# Side-chain substitutions in a nanobody against dihydroneopterin aldolase

The target is dihydroneopterin aldolase from Alphaproteobacteria: MSPSSVHGVRHILVSDLEFAMQIGAYHHEKGRMQRVRINLDLTVPDTPVDDHRLASVLDYCALVDRIRGHAVQGHVHLVETLAERIAALCLEDERVLHARIRVEKLEAIEDAAAAGVEIERRRG

The starting nanobody, numbered sequentially rather than by an antibody scheme: EVQLVESGGGQVETGGSLRLSCQASGSTLSLYLMAWFRQRPGKEREFVATISGYGGEITYGSSVKGRFTISRDNAKSTVYLQMNSLKPEDTAVYYCYAQGGRRESWGQGTQVTVSS

Structure prediction before any mutation:
């Protein structure tokens, strides 16, 4: 019989999540919505999956719900602040070992498709 | 495209209650984040409450937590805001908001006036 063991990691991905929110440090940015794009790459242990139990895997739909809910609640001045908050949400699940979060403003620079930040955060 | 129409606003005395409704048309609400915002006289529009599309997670602004309740009825394509223990500072235009399908929609608003 094979021992049950965990080898390596699994990446949970959320690609190009887009929505509007209040964001930006400049005076002209206050009081208006801007489009942001978020990318998540979460490292979790590659543990056995139970096809009949949703809790055996990270529920990325629930995570996205939480991200949207936090983003809608008020004006965020810096993309770095939003990225830190998203990383903290991701790390609330104890299975998340690393979180790589990219947050981009799509309307910040007229001739650029996006401008933003990418951070990595580790558990511990 | 989702179109949103608010109703249920009106005048009420301090301590009273009102229930706002937001009727959606053009799409089903089941996967949309829905929210209520308000704009008090002379102030910027501010967050009141939200209910997520997938898991139905609910969050309230600190000034209304414990007094207001957001809910949704997907079969009727309707979102509600039950407002209890109303105060004069709750006087505002209340807006329904929907986020989904990479689009955002606002209602035209409904006036709530709380007299002292």

Every structure here, and every gain, loss or tie in binding, is computed rather than measured.

## Mutant 1: T28I and S52T

The binder's Thr28, in CDR1, has no lasting contact with the target, while Ser52, in CDR2, rests against target Asp65 and hydrogen-bonds to it. Together, T28I and S52T improve predicted binding, and this mutant replaces the starting design as the reference.

Thr52 keeps the same interactions, and Ile28 stays out of the interface. Threonine's extra methyl may steady the hydroxyl, but neither substitution can be credited separately.

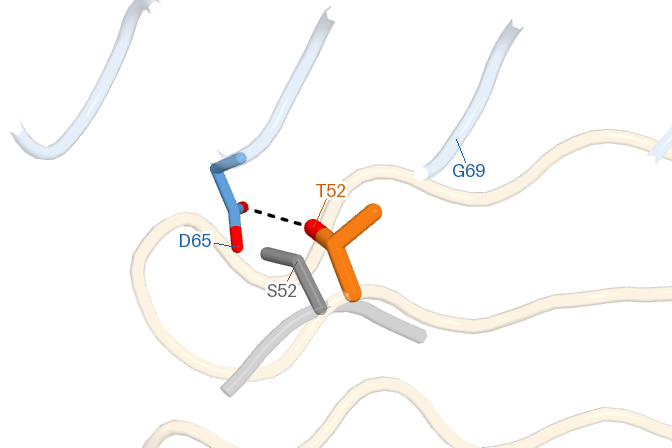
S52T beside target Asp65 and Gly69, with the old side chain in gray, the new one in orange and target residues in blue. Each close-up shows one of several predicted models, with close polar atoms joined by dashes; a bond that most other predictions lack is treated as absent in the text.

## Mutant 2: G53R and I58P

In CDR2, Gly53 grazes target Asp65, and Ile58 makes no regular contact. In simulations of the complex, the G53R/I58P mutant is predicted to bind far less favorably than the reference.

Arg53 ends up near the target's Arg68, the pose shifts, and the binder's Thr52 loses hold of Asp65. Charge repulsion could contribute, as could crowding at position 53 or a backbone distorted by proline.

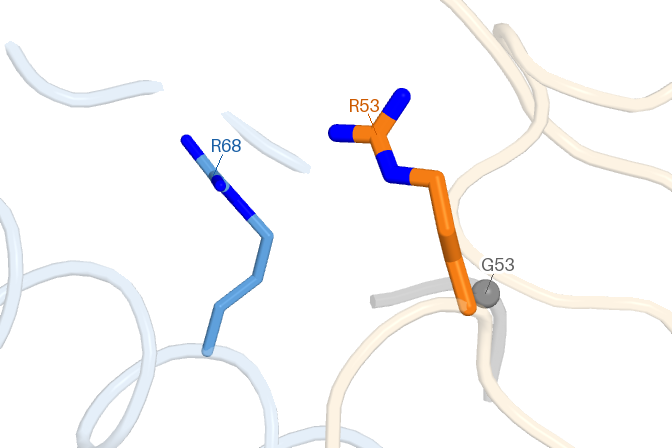
G53R near target Arg68, with the old binder laid onto the new pose.

## Mutant 3: M34V

This substitution changes CDR1's Met34, which does not engage the target. Against the reference, M34V is predicted to bind more weakly.

Val34 makes no contact either, yet in CDR3, Gln99 leaves target Phe19 and Arg102 loses hydrogen bonds to target Asp16 and Arg35. The effect looks indirect, perhaps because a shorter, branched side chain supports the loops differently.

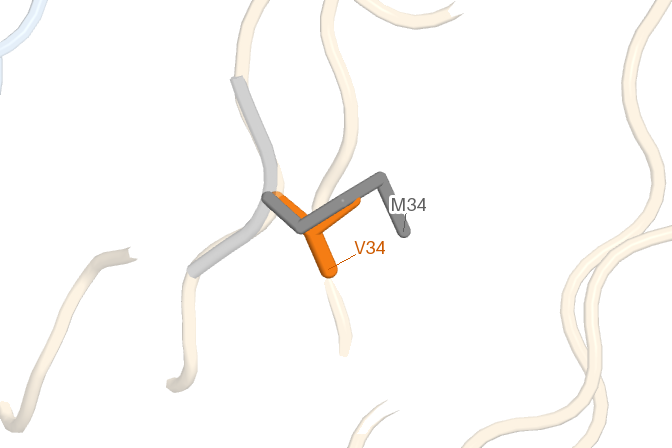
M34V, with no target residue close enough to be drawn.

## Mutant 4: E104W

Glu104, in CDR3, forms a salt bridge with target Arg35, lies against target Ala20 and hydrogen-bonds to its backbone. With E104W, the modelled grip on the target loosens.

Tryptophan still touches both residues but makes neither polar interaction, and the binder's Gln99 loses its hydrogen bond to target Arg68. A bulky ring seems poorly suited to this polar patch.

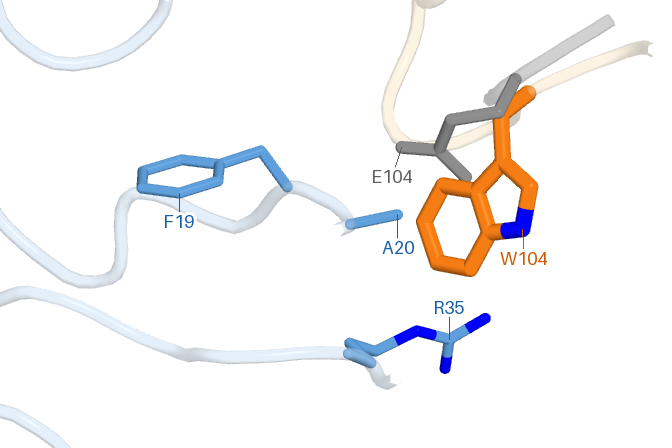
E104W with target Phe19, Ala20 and Arg35.

## Mutant 5: G53A

Here the binder's Gly53, which only brushes target Asp65, gains a methyl group. G53A sharply weakens predicted binding.

Ala53 touches Asp65 just as lightly, so its contacts don't explain the drop. Since the arginine mutant also fared badly, I suspect that this turn needs a backbone conformation or a close fit that only glycine allows.

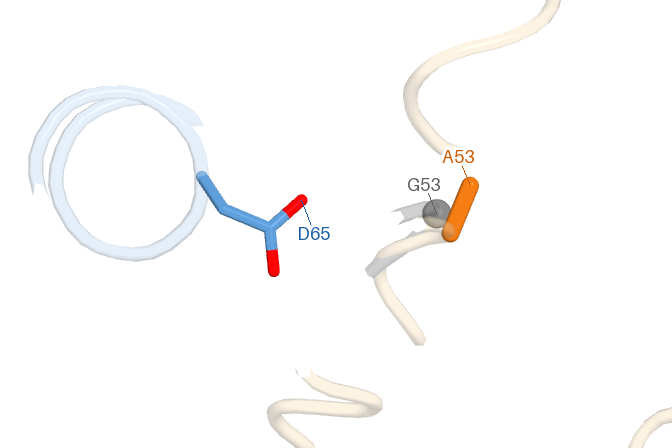
G53A next to target Asp65.

## Mutant 6: Y54F and G56L

CDR2's Tyr54 covers target Asp59, Cys61, Ala62 and Asp65, hydrogen-bonding to Asp59 through its side chain and to Asp65 through its backbone. The binder's Gly56 skims Asp65. In simulations, the Y54F/G56L mutant is predicted to bind less favorably than the reference.

Phe54 keeps the packing but loses the hydrogen bond to Asp59, and Leu56 adds no real contact. The cost could come from the missing hydroxyl or from replacing a flexible glycine in the turn.

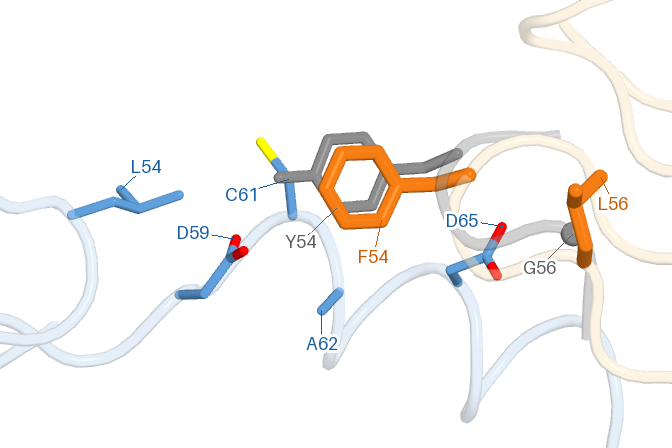
Y54F and G56L with target Leu54, Asp59, Cys61, Ala62 and Asp65.

## Mutant 7: T59Y

Thr59, at the end of CDR2, sits against target Gln73. Compared with the reference, T59Y is predicted to bind tighter, so it becomes the new reference.

Tyr59 extends over target Gly69 and His70 while keeping Gln73. Glycine leaves an open patch on a helix, and a flat ring probably covers it better than a short threonine can. The binder's Arg102 also gains a salt bridge with target Glu18.

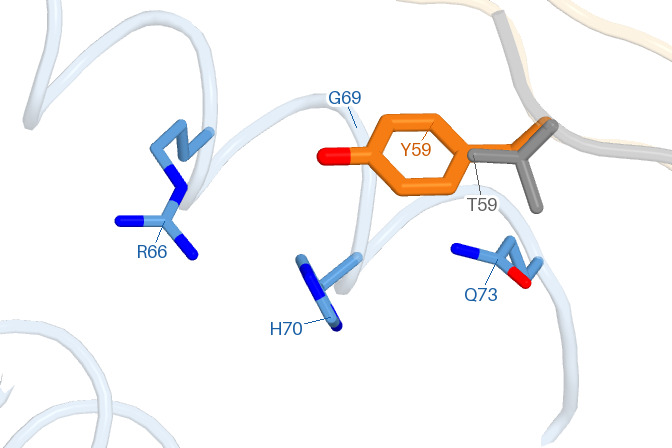
T59Y with target Arg66, Gly69, His70 and Gln73.

## Mutant 8: Y59E

The binder's Tyr59, lying across target Gly69, His70 and Gln73, is swapped for an acid. The predicted grip of Y59E loosens greatly.

Glu59 reaches only Gln73 and forms no salt bridge with nearby target Arg66. It likely pays twice, by uncovering the helix and by bringing an unpaired charge to the interface.

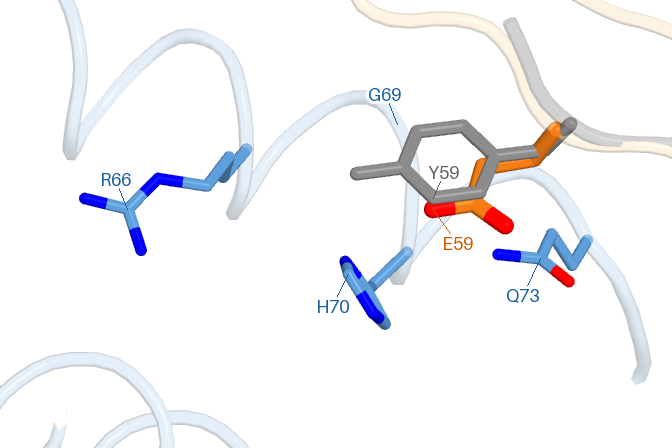
Y59E with target Arg66, Gly69, His70 and Gln73.

## Mutant 9: Y59T and E104D

The binder's Tyr59, on target Gly69, His70 and Gln73, reverts to threonine, while Glu104, which holds target Ala20 and Arg35, is shortened. Y59T with E104D weakens predicted binding.

Thr59 touches only Gln73, and Asp104 hardly reaches its partners, losing the salt bridge and hydrogen bond. Undoing the tyrosine gain could explain the result, so this says little about E104D.

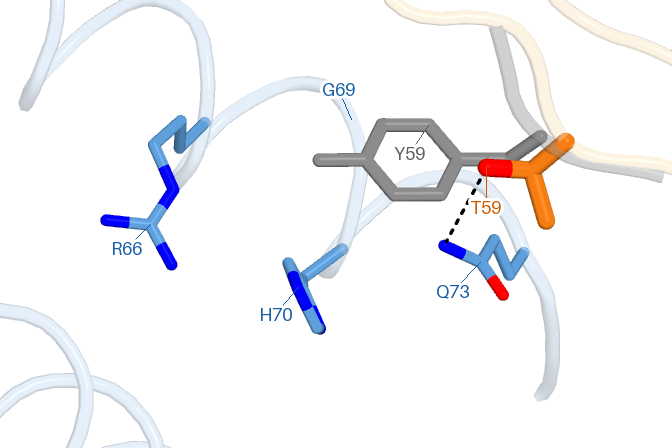
Y59T with target Arg66, Gly69, His70 and Gln73.

## Mutant 10: T52S and Y59W

The binder's Thr52 hydrogen-bonds to target Asp65, and Tyr59 spans target Gly69, His70 and Gln73. In simulations, T52S/Y59W is expected to bind about as favorably as the reference, which stays in place.

Ser52 preserves the hydrogen bond, while Trp59 trades His70 for target Arg66. Unless opposing effects cancel, either small hydroxyl residue seems to serve at 52, and another large aromatic at 59.

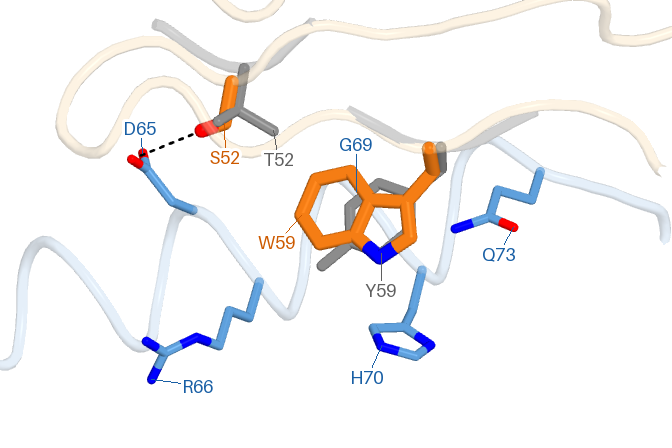
Y59W and T52S with target Asp65, Arg66, Gly69, His70 and Gln73.

## Mutant 11: G55L and E104D

CDR2's Gly55 offers only a backbone hydrogen bond to target Asp65, while the binder's Glu104 engages target Ala20 and Arg35. Set against the reference, G55L/E104D is expected to bind tighter, and both substitutions carry forward.

Leu55 keeps the backbone bond and nestles against target Ala62, Asp65 and Arg66, and the binder's Glu57 gains a salt bridge with Arg66. Asp104 only grazes target Ala20 and Met33. Added nonpolar packing by leucine is the plausible source of the gain, though G55L is not tested alone. The Arg35 salt bridge appears dispensable here.

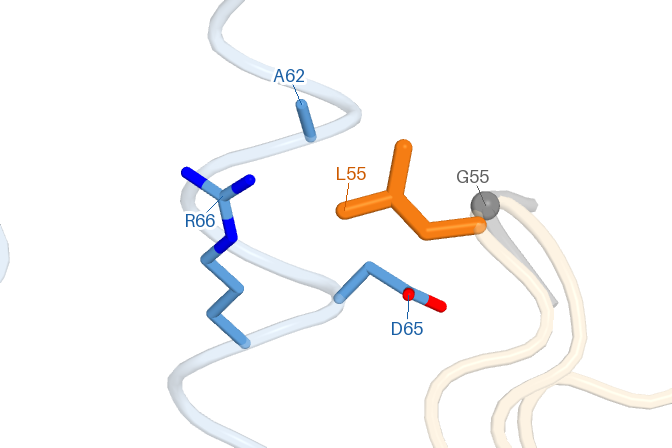
G55L with target Ala62, Asp65 and Arg66.

## Mutant 12: Q99W and R102Y

In CDR3, Gln99 hydrogen-bonds to target Arg68 and the Ala20 backbone. Arg102 forms a salt bridge with target Glu18 and a backbone hydrogen bond to target Arg35. With Q99W and R102Y, the computed grip loosens.

Trp99 lies along target Glu18, Phe19 and Ala20, and Tyr102 leans on Glu18 while keeping its backbone bond. The new packing apparently fails to repay the lost side-chain hydrogen bonds and salt bridge, though either substitution could be responsible.

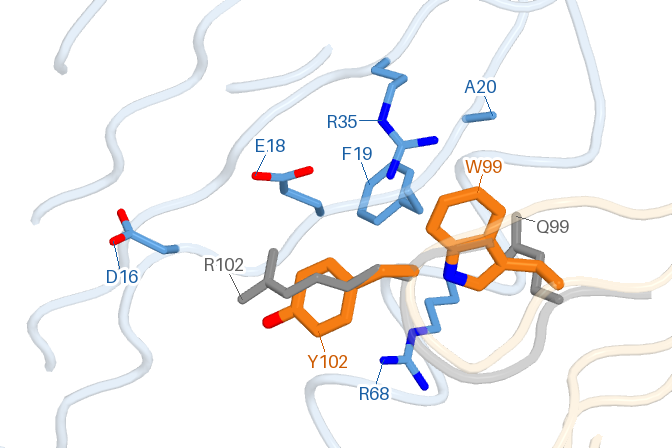
Q99W and R102Y with target Asp16, Glu18, Phe19, Ala20, Arg35 and Arg68.

## Mutant 13: Y97N

Tyr97, at the base of CDR3, rests on target Met33. Y97N weakens predicted binding.

Asn97 has no persistent contact, and the binder's Tyr32 and Gln99 both let go of target Arg68. A small amide probably cannot replace a ring against methionine, and the ring may also help position its neighbors.

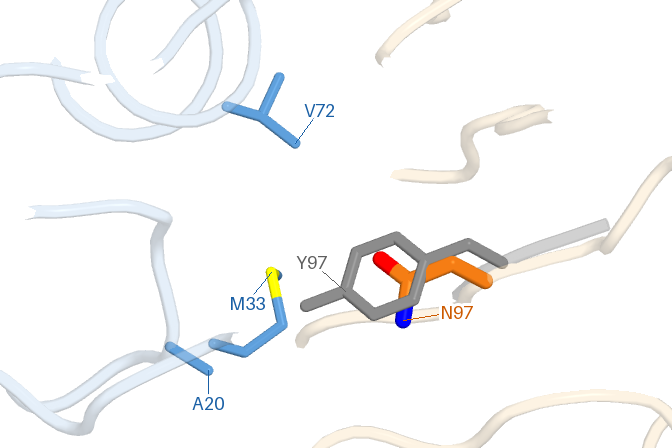
Y97N with target Ala20, Met33 and Val72.

## Mutant 14: Y54Q and Y59F

Both CDR2 tyrosines change: Tyr54 covers target Asp59, Cys61, Ala62 and Asp65, and Tyr59 covers target Gly69, His70 and Gln73. In simulations, Y54Q/Y59F is predicted to bind less favorably than the reference.

Phe59 keeps tyrosine's contacts, whereas Gln54 loses Asp59 and Ala62. That points toward the missing ring at 54, without proving Y59F harmless.

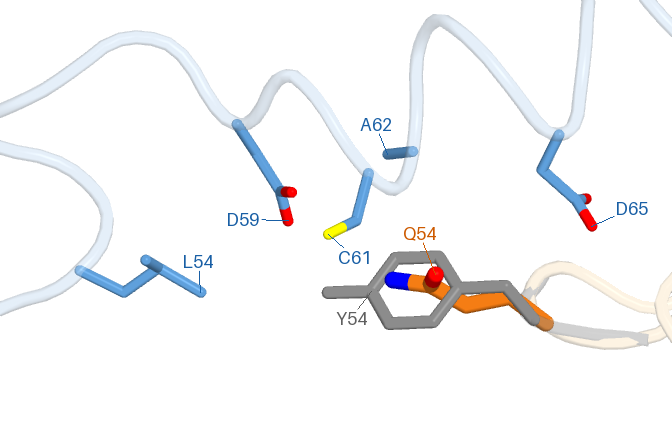
Y54Q with target Leu54, Asp59, Cys61, Ala62 and Asp65.

## Mutant 15: Y32F and T52A

Each substitution removes a binder hydroxyl. CDR1's Tyr32 leans on target Arg68, and Thr52 hydrogen-bonds to target Asp65. Relative to the reference, Y32F/T52A is predicted to bind much more weakly.

Phe32 stays on Arg68, but Ala52 loses its hydrogen bond and only skims Asp65 and target Gly69. The binder's Gly53 also loses its backbone bond to Asp65, and Tyr54 comes away from target Asp59. The hydroxyl at 52 may anchor the whole turn, although Y32F could share the blame.

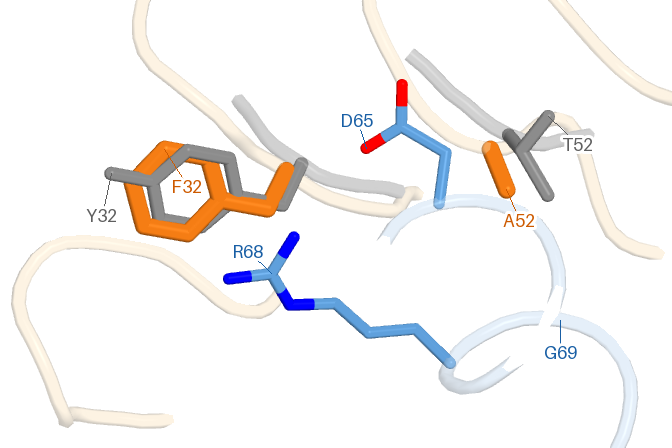
T52A and Y32F with target Asp65, Arg68 and Gly69.

## Mutant 16: Y54W and Y59Q

The binder's Tyr54 occupies the patch from target Asp59 to Asp65, and Tyr59 the one from target Gly69 to Gln73. The modelled grip of Y54W/Y59Q loosens.

Trp54 keeps most of the packing but loses Asp59. Gln59 touches only Gln73, as threonine and glutamate did, so the uncovered helix is a likely cause. Tryptophan's own effect remains unclear.

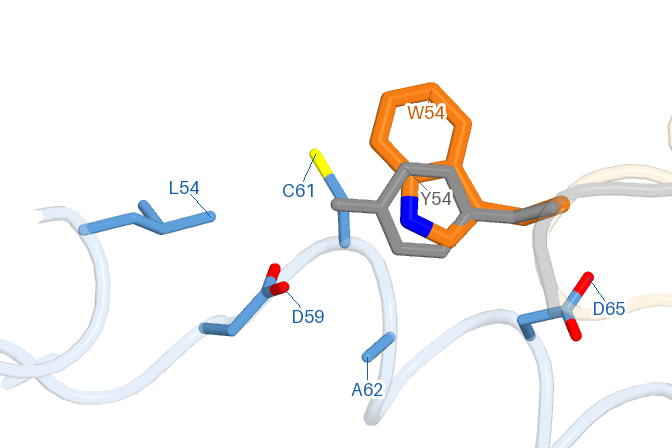
Y54W with target Leu54, Asp59, Cys61, Ala62 and Asp65.

## Mutant 17: Y54Q and Y97W

The binder's Tyr54 sits on target Asp59, Cys61, Ala62 and Asp65, and Tyr97 on target Met33. Y54Q with Y97W greatly weakens predicted binding.

Gln54 retains only Asp65. Trp97 adds target Ala20 and Val72, but the binder's Gln99 loses its hydrogen bond to target Arg68. Lost packing at 54 again looks costly, and the larger ring at 97 may disturb CDR3 despite touching more of the target.

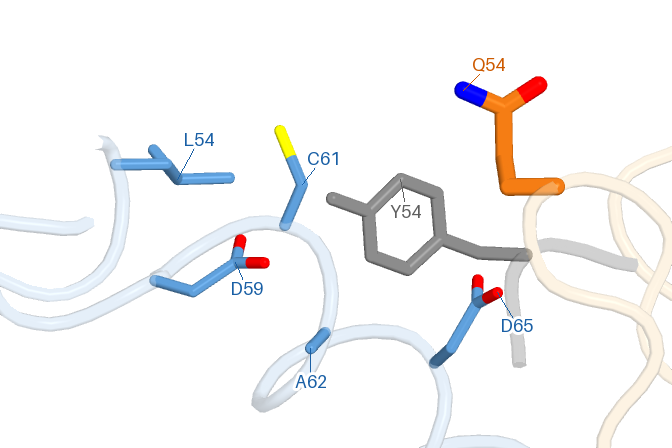
Y54Q with target Leu54, Asp59, Cys61, Ala62 and Asp65.

## Mutant 18: Y59I and D104Q

The binder's Tyr59 lies over target Gly69, His70 and Gln73, while Asp104 lightly touches target Ala20 and Met33. In simulations, Y59I/D104Q is expected to bind less favorably than the reference.

Ile59 reaches the same residues as tyrosine, and Gln104 settles on Met33. The binder's Arg102 now sits near the like-charged target Arg35 and loses its backbone bond there. An acid at 104 may help offset those positive charges, or isoleucine may fit the helix less well than a flat ring.

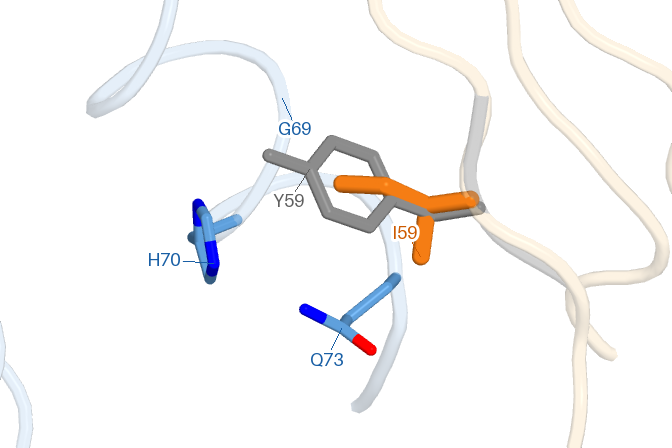
Y59I with target Gly69, His70 and Gln73.

## Mutant 19: Y54F

This time the only change is to the binder's Tyr54, which hydrogen-bonds to target Asp59 and covers Cys61, Ala62 and Asp65. Y54F and the reference are predicted to bind about the same, and tyrosine is kept.

Phe54 loses Asp59 but retains the other packing and the backbone bond to Asp65. The ring therefore seems to matter more than the hydroxyl. This makes G56L the likelier cause in mutant 6, although that comparison used an earlier reference.

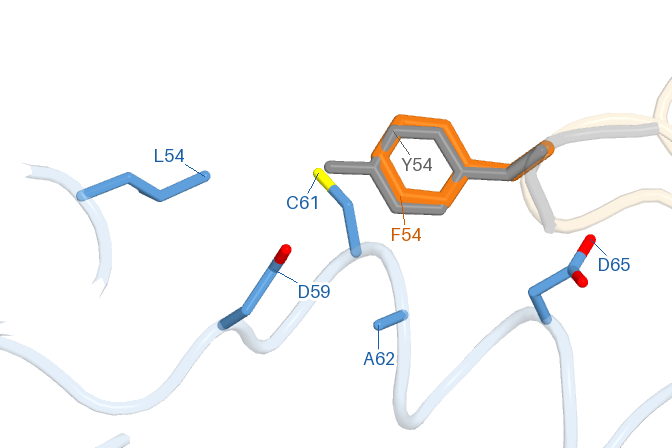
Y54F with target Leu54, Asp59, Cys61, Ala62 and Asp65.

## What this target wants from a binder

The best design is mutant 11, which carries T28I, S52T, G55L, T59Y and E104D. It is predicted to bind far better than the starting nanobody, with a confidently modelled interface.

Its sequence: EVQLVESGGGQVETGGSLRLSCQASGSILSLYLMAWFRQRPGKEREFVATITGYLGEIYYGSSVKGRFTISRDNAKSTVYLQMNSLKPEDTAVYYCYAQGGRRDSWGQGTQVTVSS

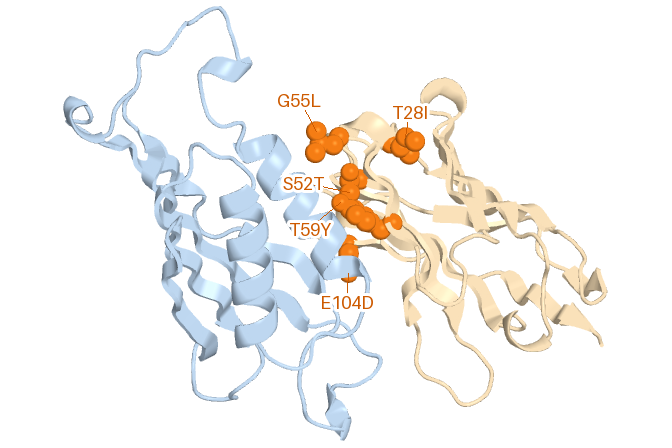
The final complex, with the target in pale blue, the binder in pale orange and side chains that differ from the start as orange spheres.

The predictions favor a CDR2 fitted closely to the target helix running from Cys61 to Gln73. Target Asp65 is the hub, accepting hydrogen bonds from the binder's side chain at 52 and its backbone at 53 to 55. The favored binder residues are threonine or serine at 52, glycine at 53, tyrosine or phenylalanine at 54, and probably leucine at 55. At 59, an aromatic ring is preferred over target Gly69, with tyrosine the best supported.

Nearby, the binder's Glu57 pairs with target Arg66, and Leu33, Phe37, Phe47 and Thr50 surround target Val72, though these binder positions are never varied. In CDR3, the predictions favor Tyr97 against target Met33 and polar residues along the target's strands: Gln99 for the Ala20 backbone, Arg102 for Glu18, and possibly an acid at 104.

They argue most clearly against replacing the binder's Gly53 or putting glutamate at 59, and also against M34V, Y97N and E104W. From paired substitutions, they also caution against losing the hydroxyl at 52 or the ring at 54, putting leucine at 56, and trading the polar side chains at 99 and 102 for bulky aromatics.